# An antibody Fv against a Halostella DUF7344 protein

The surface this antibody covers is mostly helical. One helix near the N-terminus presents a cysteine and a serine, while a later stretch offers neighbouring histidines, a proline and a methionine, with a loop tryptophan nearby. The target is a DUF7344 domain-containing protein from Halostella, and the sequence may represent just one domain.

Target sequence: MTVTVGDPNDVFCALSDARRRHVLYYLLEHDDASLDELADVISGWLTVGRGMTTTPHRRNRIRTDLHHVHLPMLADFGFLEYDWESHHVELRDLSDEIHKLLDESLSVERARTTETPSPLRSQGG

Starting Fv: VH: DVQLQESGPGLVKPSQSLSLTCSVTGYSIISAPKWSWIRQFPGNKLEWMGYIFFDGETYFNPSLKSRFSITRDTSKNQFFLKLNSVTTEDTATYYCTRLDPKKQGFDFWGQGTSVTVSS VL: DIQLTQTTSSLSASLGDRVTISCRASQDIDFQLNWYQQKPDGTVKLLIYYAFFLHSGVPSRFTASGSGRDYSLAISNLEQEDIATYFCQQYYNNSYTFGGGTKLEIK

Modelled complex:
Amino acid sequence: MTVTVGDPNDVFCALSDARRRHVLYYLLEHDDASLDELADVISGWLTVGRGMTTTPHRRNRIRTDLHHVHLPMLADFGFLEYDWESHHVELRDLSDEIHKLLDESLSVERARTTETPSPLRSQGG
Amino acid sequence: DVQLQESGPGLVKPSQSLSLTCSVTGYSIISAPKWSWIRQFPGNKLEWMGYIFFDGETYFNPSLKSRFSITRDTSKNQFFLKLNSVTTEDTATYYCTRLDPKKQGFDFWGQGTSVTVSS
Amino acid sequence: DIQLTQTTSSLSASLGDRVTISCRASQDIDFQLNWYQQKPDGTVKLLIYYAFFLHSGVPSRFTASGSGRDYSLAISNLEQEDIATYFCQQYYNNSYTFGGGTKLEIK
Repeated sequence: MTVTVGDPNDVFCALSDARRRHVLYYLLEHDDASLDELADVISGWLTVGRGMTTTPHRRNRIRTDLHHVHLPMLADFGFLEYDWESHHVELRDLSDEIHKLLDESLSVERARTTETPSPLRSQGG
Repeated sequence: DVQLQESGPGLVKPSQSLSLTCSVTGYSIISAPKWSWIRQFPGNKLEWMGYIFFDGETYFNPSLKSRFSITRDTSKNQFFLKLNSVTTEDTATYYCTRLDPKKQGFDFWGQGTSVTVSS
Repeated sequence: DIQLTQTTSSLSASLGDRVTISCRASQDIDFQLNWYQQKPDGTVKLLIYYAFFLHSGVPSRFTASGSGRDYSLAISNLEQEDIATYFCQQYYNNSYTFGGGTKLEIK
């Protein structure tokens, strides 16, 4: 199924959180992932990009937030399919407009990381 | 049309347990939304207590000590709050709610049930 | 834990007026804030999500704005049905905290 940009509010909400953006960046490259794989992706991003040590407790919180909040939210917006029983995540076919938006968003993220480290709006628990 | 209704005792003595039921009609509780309990104290303060996810996992307000549980009975389309060892500080109106995953907002509320904890 | 402060607990206004209700978070919450209306009979409705988008069925005379820590709800052309208490709610970090509420009365 293809998601079209029919409601810009949904797009802004979906992209407002760095964790949701990095989920989408990963899926743009890999098409699918498991919940645990995505938790490792977000943990790695926090460790390398933000200088945060990822403890087992912090990783478990990242996994819980993905499972309870971010993956269901992205699925309800229409960006991905999430099978809550198997924990399989699969990117939906997105319009060219959405792909371009995500590519530009990633480009902005990379420019910020190489110039000046700044605190991102992380959702610590 | 989604409707939620709380039921339970209106008066509970200190140190006893408070048990509340939320009956949901017009929507299945095993669908995507999260199902939540919120209480409102005298003086209007609202406090989210926790939710039960559609897969049965629960998540509780980190600022609350574990004196309560949230459970469900999918065959009756109901979910429950049990609060142990109540004190007068647990006097409140208790609401059951549906938490919309897209908006992270409580889009359907029950009518609320008033609970007084008194000797 | 994130706290929300609505410094005005009560306000009065006339029919047709415009009022603004403020909500300040204890930290940046990046637009992750909703607004609710609680009628005197206890009925609660979601009004605004993600800081400024109207929930389905909400009249356009409700608007909202903010960023970072500071958010506001504006009600234009006040009507009798707007008598209510208004709450902000944040959802940053998978936690849900409400402001103390602002009671609106029509004089």

Residues are numbered sequentially along each chain, not by an antibody convention. All structures and binding effects here are computed, and none has been measured.

## The heavy-chain loops

The first trial makes two changes in CDR-H2, heavy Phe54Ile and Tyr59Trp. Phe54 rests on target Trp84, and Tyr59 on target Thr64. The variant is predicted to bind far better and becomes the best design so far. Ile54 keeps the Trp84 contact, while Trp59 reaches target Arg61 as well as Thr64. The broader ring may help by covering more of the helix, but the credit cannot be divided between the changes.

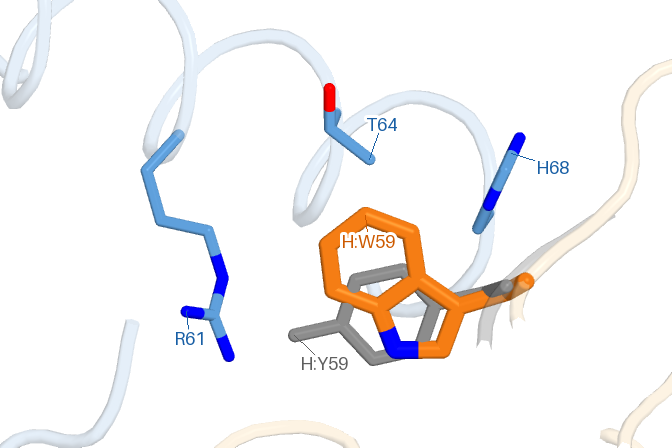
Heavy Tyr59Trp beside target Arg61, Thr64 and His68, with the old side chain gray, the new one orange and target residues blue. Throughout, dashed lines are the polar contacts of just the one model drawn; the text goes by what most predictions agree on, which may be fewer bonds.

Trial 2 combines heavy Lys102Asn with light Asn93Ser. Lys102 forms a salt bridge with target Asp10 and lies against Asp76 and Phe77, while the Asn93 backbone hydrogen-bonds to target Arg61. Predicted binding is far worse, and the model finds no reliable placement for the Fv. Removing a positive charge between acidic residues is the likelier cause, since serine could keep a backbone bond, though neither change is tested alone.

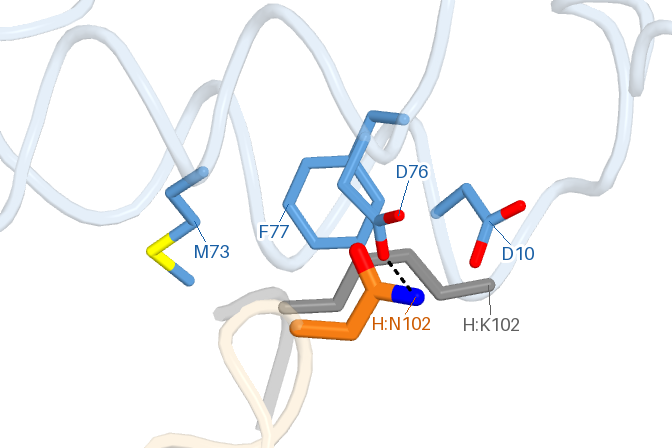
Heavy Lys102Asn near target Asp10, Met73, Asp76 and Phe77.

## The N-terminal helix

Light Tyr50Phe, in trial 3, removes the hydroxyl from a CDR-L2 ring that sits against target Cys13 and Ser16 and hydrogen-bonds to the serine. This design is predicted to bind better and is carried forward. Phe50 keeps the packing without the bond, and heavy Lys102 settles against target Asp10. A partly buried hydroxyl must shed water, and here its hydrogen bond may not repay that cost.

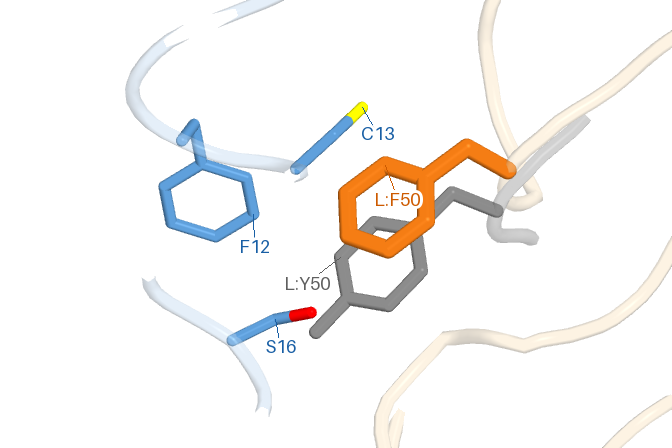
Light Tyr50Phe with target Phe12, Cys13 and Ser16.

## The histidine patch and its surroundings

Trial 4 pairs heavy Phe53Trp with light Phe53Leu. The heavy phenylalanine lies on target His67, His68 and Pro72, and the light one on target Asn9 and Cys13. The pair is predicted to bind worse than the best design so far. Tryptophan keeps the same partners, while leucine retains only Asn9. Hydrogen bonds appear elsewhere, but heavy Asp55 loses its bond to target His67 and heavy Trp59 leaves target Arg61, suggesting that the larger ring displaces its neighbours.

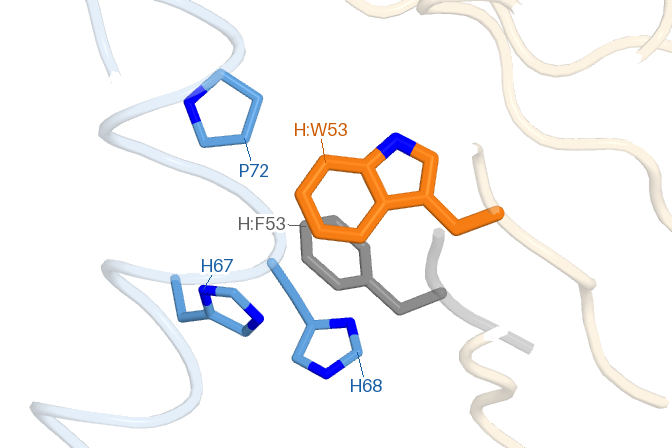
Heavy Phe53Trp against target His67, His68 and Pro72.

In trial 5, heavy Phe53His replaces that same ring on the histidines, and heavy Lys34Ile replaces a CDR-H1 lysine that hydrogen-bonds to the backbone of target His68. Binding is predicted to be worse. The Fv shifts, bringing both new residues onto target Trp84, to which His53 also hydrogen-bonds. Together the changes seem to remove the anchors that position these loops.

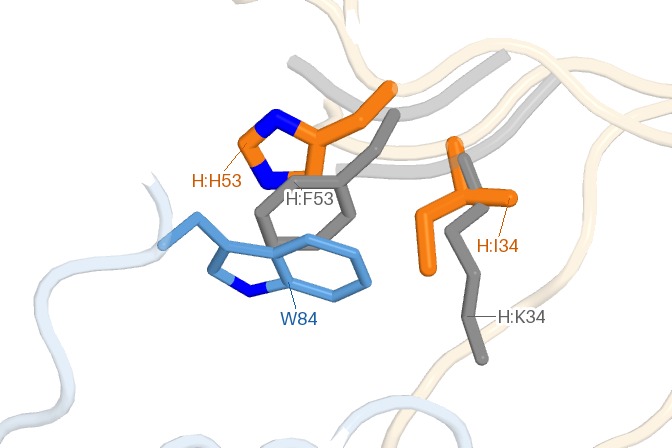
Heavy Phe53His and Lys34Ile near target Trp84, with the old binder laid onto the new pose.

Trial 6 makes heavy Ile54Val and light Asn94Tyr, at residues touching target Trp84 and Val69 respectively. The model expects this variant to bind worse. Both new side chains keep those partners, and only the packing of heavy Lys102 on target Asp10 is lost. The contacts do not clearly explain the decline.

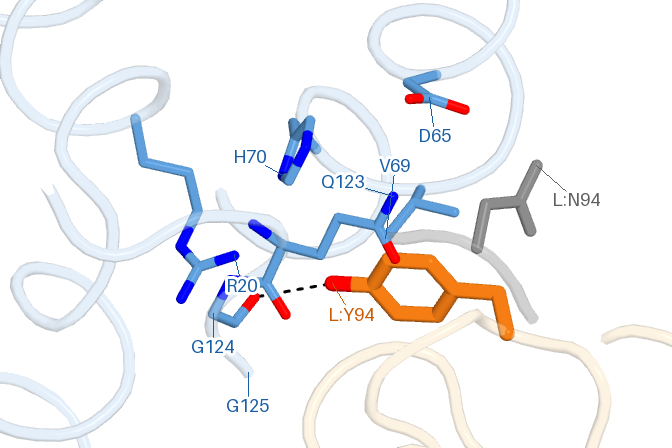
Light Asn94Tyr with target residues including Asp65, Val69 and His70.

Heavy Phe53Ser, the only change in trial 7, removes the ring from target His67, His68 and Pro72. The result is predicted to bind far worse. Serine only grazes His68. Heavy Tyr51 also loses its hydrogen bond to that histidine, and heavy Pro101 leaves Pro72. The phenylalanine therefore appears both to fill this patch and to support the contacts around it.

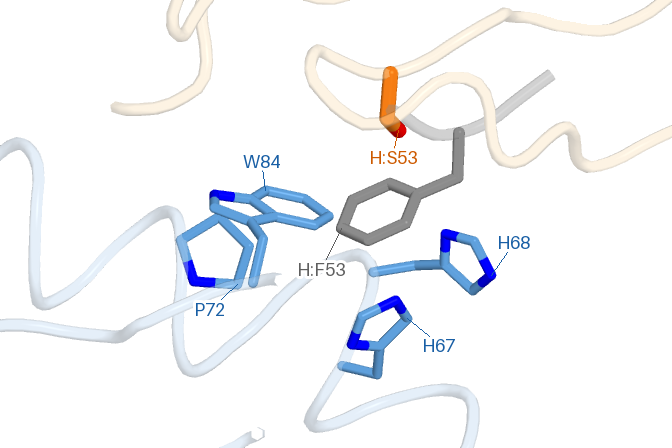
Heavy Phe53Ser near target His67, His68, Pro72 and Trp84.

## The light-chain edge and the heavy-chain centre

Trial 8 takes light Phe53Leu alone, replacing the ring on target Asn9 and Cys13. Predicted binding is about the same, so the best design so far stands. Leucine touches only Asn9, which suggests that this Cys13 contact is dispensable. It also points to heavy Phe53Trp as the likely problem in trial 4.

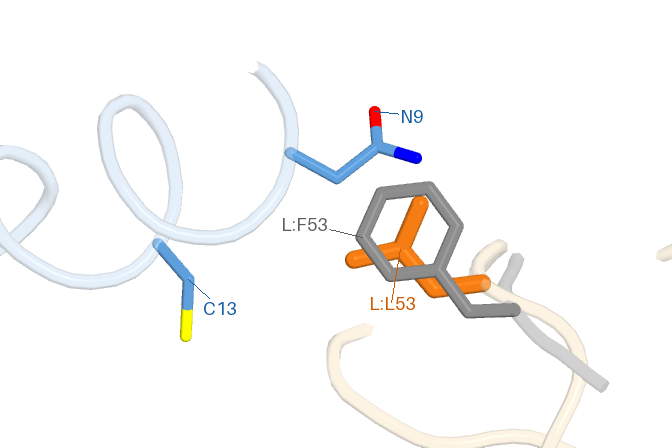
Light Phe53Leu beside target Asn9 and Cys13.

Trial 9 brings heavy Glu57Thr and light Asn94Gln. Glu57 hydrogen-bonds to target His68, and Asn94 rests on target Val69. The prediction is essentially unchanged, and neither change is kept. Threonine preserves the His68 bond, while glutamine stays on Val69 and adds a bond to target Asp65. An exposed hydrogen bond competes with water, which may explain the lack of gain.

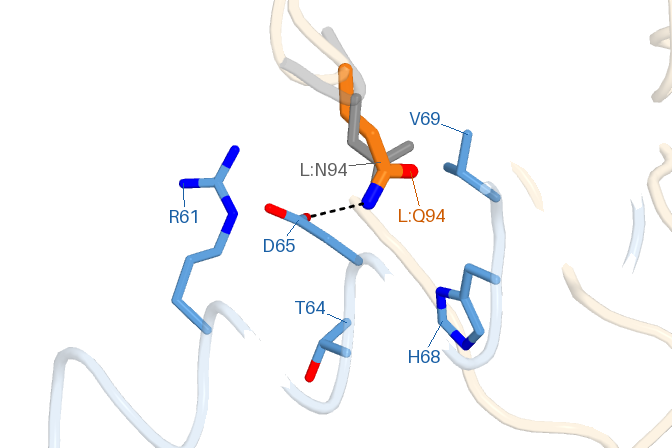
Light Asn94Gln with target Arg61, Thr64, Asp65, His68 and Val69.

Heavy Phe53Ala and light Asn94Lys come together in trial 10, replacing the ring on target His67, His68 and Pro72 and the amide on target Val69. This Fv is predicted to bind far worse, and its position on the target is uncertain. Given the result with serine, losing the ring is probably enough to account for this. The lysine's own effect remains unknown.

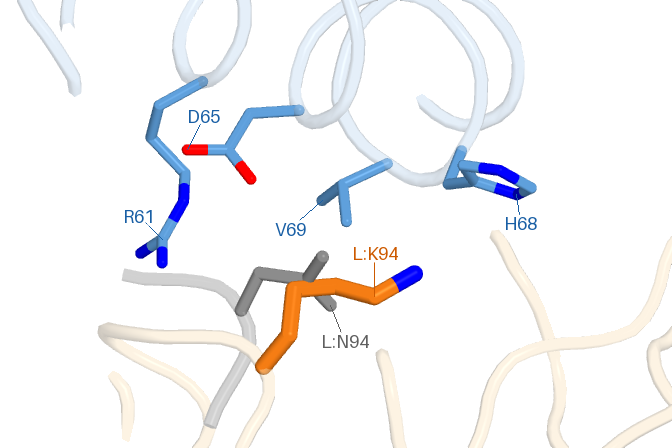
Light Asn94Lys near target Arg61, Asp65, His68 and Val69.

Trial 11 combines heavy Lys34Glu with heavy Ile54Phe. Lys34 bonds to the backbone of target His68, and Ile54 leans on target Trp84. The computed outcome is far worse binding, with no dependable model of the complex. Because the starting design docks with Phe54, suspicion falls mainly on the charge reversal: glutamate cannot donate a hydrogen bond to a backbone carbonyl as lysine can.

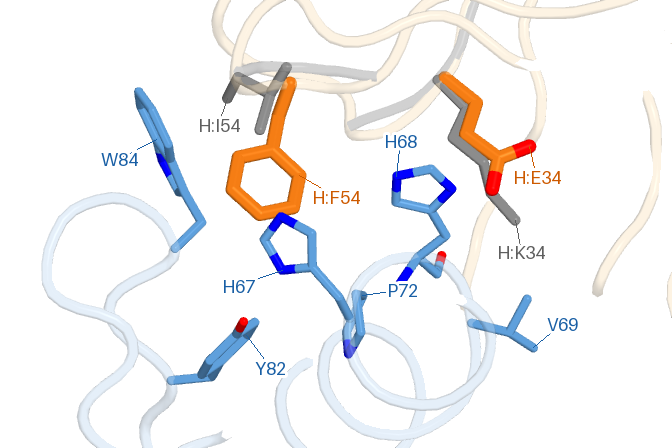
Heavy Ile54Phe and Lys34Glu near target His67, His68, Pro72 and Trp84, with the variant laid onto the earlier design's pose.

## CDR-L2 and CDR-H3

In trial 12, light Phe53Val puts a small branched side chain in place of the ring on target Asn9 and Cys13. Predicted binding holds about level, and phenylalanine stays. Valine keeps only Asn9, and heavy Lys102 stops packing on target Asp10. Neither loss seems to matter much.

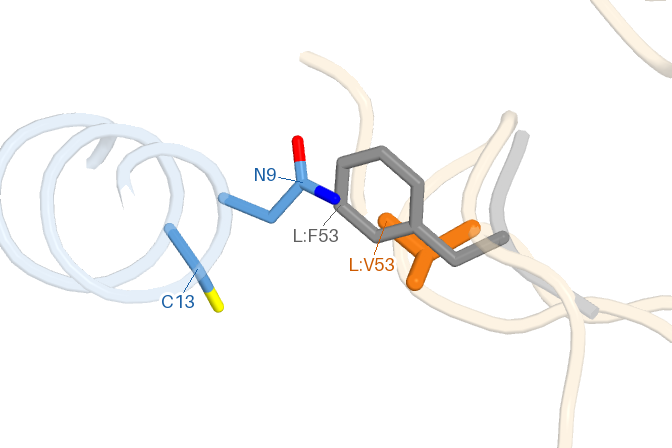
Light Phe53Val beside target Asn9 and Cys13.

Trial 13 makes heavy Pro101Glu in CDR-H3, where proline touches target Pro72 and Asp76. The variant is expected to bind about as well as the best design so far and is set aside. Glutamate adds a contact with target Met73, and heavy Asp100 no longer sits close to the like-charged Asp76. Light Gln32, Tyr92 and Asn94 gain hydrogen bonds to target Asp17, Arg19 and Asp65 respectively. Placing a new negative charge beside Asp76 may cancel these benefits.

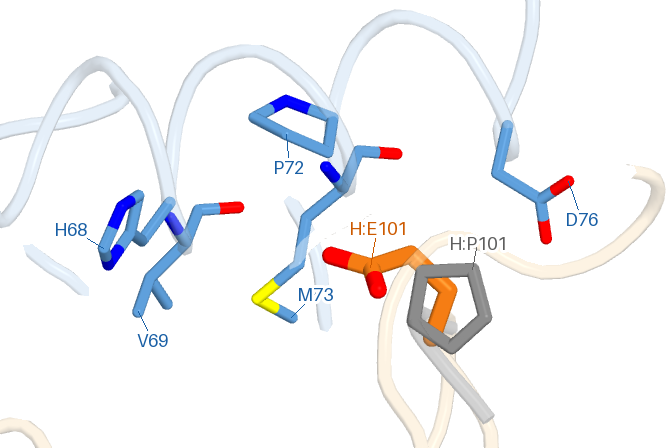
Heavy Pro101Glu with target His68, Val69, Pro72, Met73 and Asp76.

Light Phe53Ile, in trial 14, again replaces the ring on target Asn9 and Cys13. No appreciable difference in binding is predicted, and the change is not adopted. The contacts shift just as they do with valine, reinforcing the view that this position tolerates a range of nonpolar shapes.

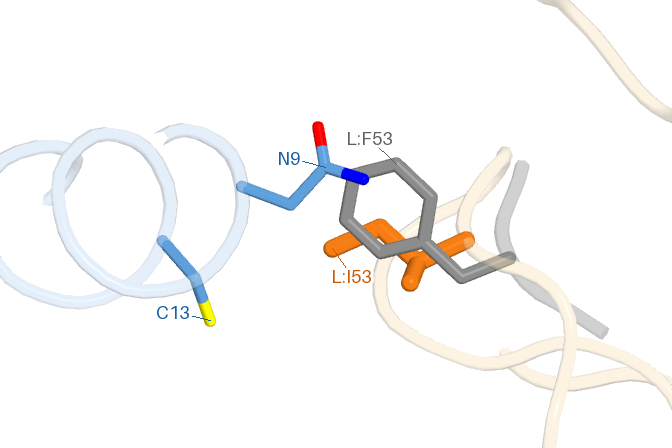
Light Phe53Ile beside target Asn9 and Cys13.

Trial 15 makes heavy Pro101Ile, replacing the proline on target Pro72 and Asp76. The design is predicted to bind better and is kept. Isoleucine lies on Pro72 and Met73, clear of Asp76, although heavy Lys102 loses its packing on target Asp10. As with glutamate, the unfavourable approach of heavy Asp100 to Asp76 disappears, and light Gln32 and Tyr92 gain their bonds. The advantage over glutamate probably comes from covering nonpolar surface without adding a charge.

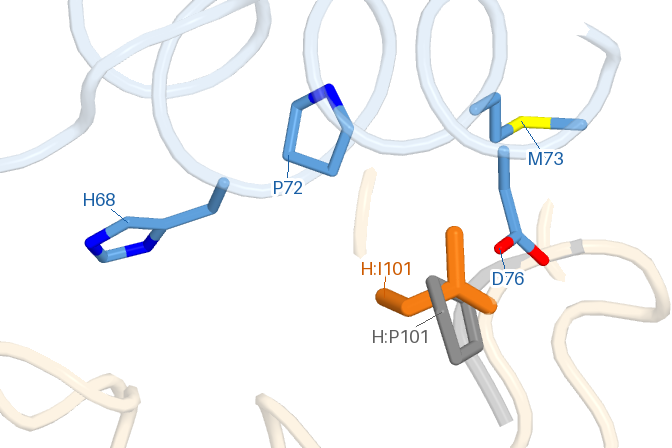
Heavy Pro101Ile with target His68, Pro72, Met73 and Asp76.

## The assembled interface

The best design overall carries heavy Phe54Ile, Tyr59Trp and Pro101Ile with light Tyr50Phe. Its interface is confidently modelled, and it is predicted to bind far better than the starting Fv.

Final Fv: VH: DVQLQESGPGLVKPSQSLSLTCSVTGYSIISAPKWSWIRQFPGNKLEWMGYIFIDGETWFNPSLKSRFSITRDTSKNQFFLKLNSVTTEDTATYYCTRLDIKKQGFDFWGQGTSVTVSS VL: DIQLTQTTSSLSASLGDRVTISCRASQDIDFQLNWYQQKPDGTVKLLIYFAFFLHSGVPSRFTASGSGRDYSLAISNLEQEDIATYFCQQYYNNSYTFGGGTKLEIK

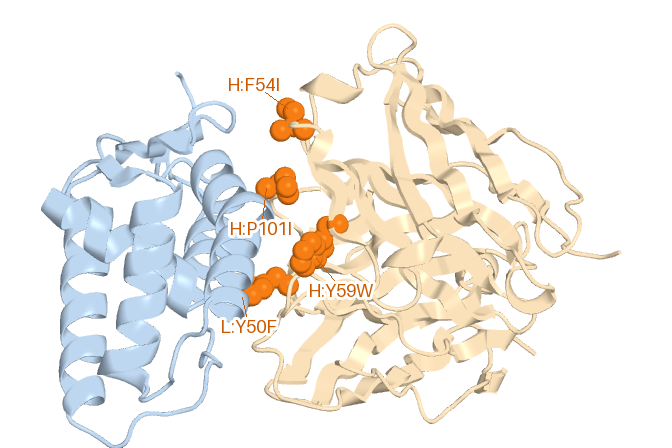
The final complex, with the target pale blue, the binder pale orange and the side chains that differ from the start as orange spheres.

The predictions favor a phenylalanine at heavy 53 over target His67, His68 and Pro72, surrounded by hydrogen bonds to the histidines from heavy Lys34, Tyr51, Asp55 and Glu57. They favor nonpolar side chains on the flanks: isoleucine at heavy 101 on target Pro72 and Met73, and phenylalanine at light 50 on target Phe12, Cys13 and Ser16. Heavy Ile54 on target Trp84 and heavy Trp59 on target Arg61 and Thr64 are supported as a pair. Light 53 accepts leucine, valine or isoleucine with little predicted effect.

The same predictions argue against shrinking heavy Phe53, and probably against enlarging it. Heavy Lys34 and Lys102, the latter paired with target Asp10, are best left in place, though that evidence comes from combined changes. Extra hydrogen bonds alone bring no reliable predicted gain on this surface.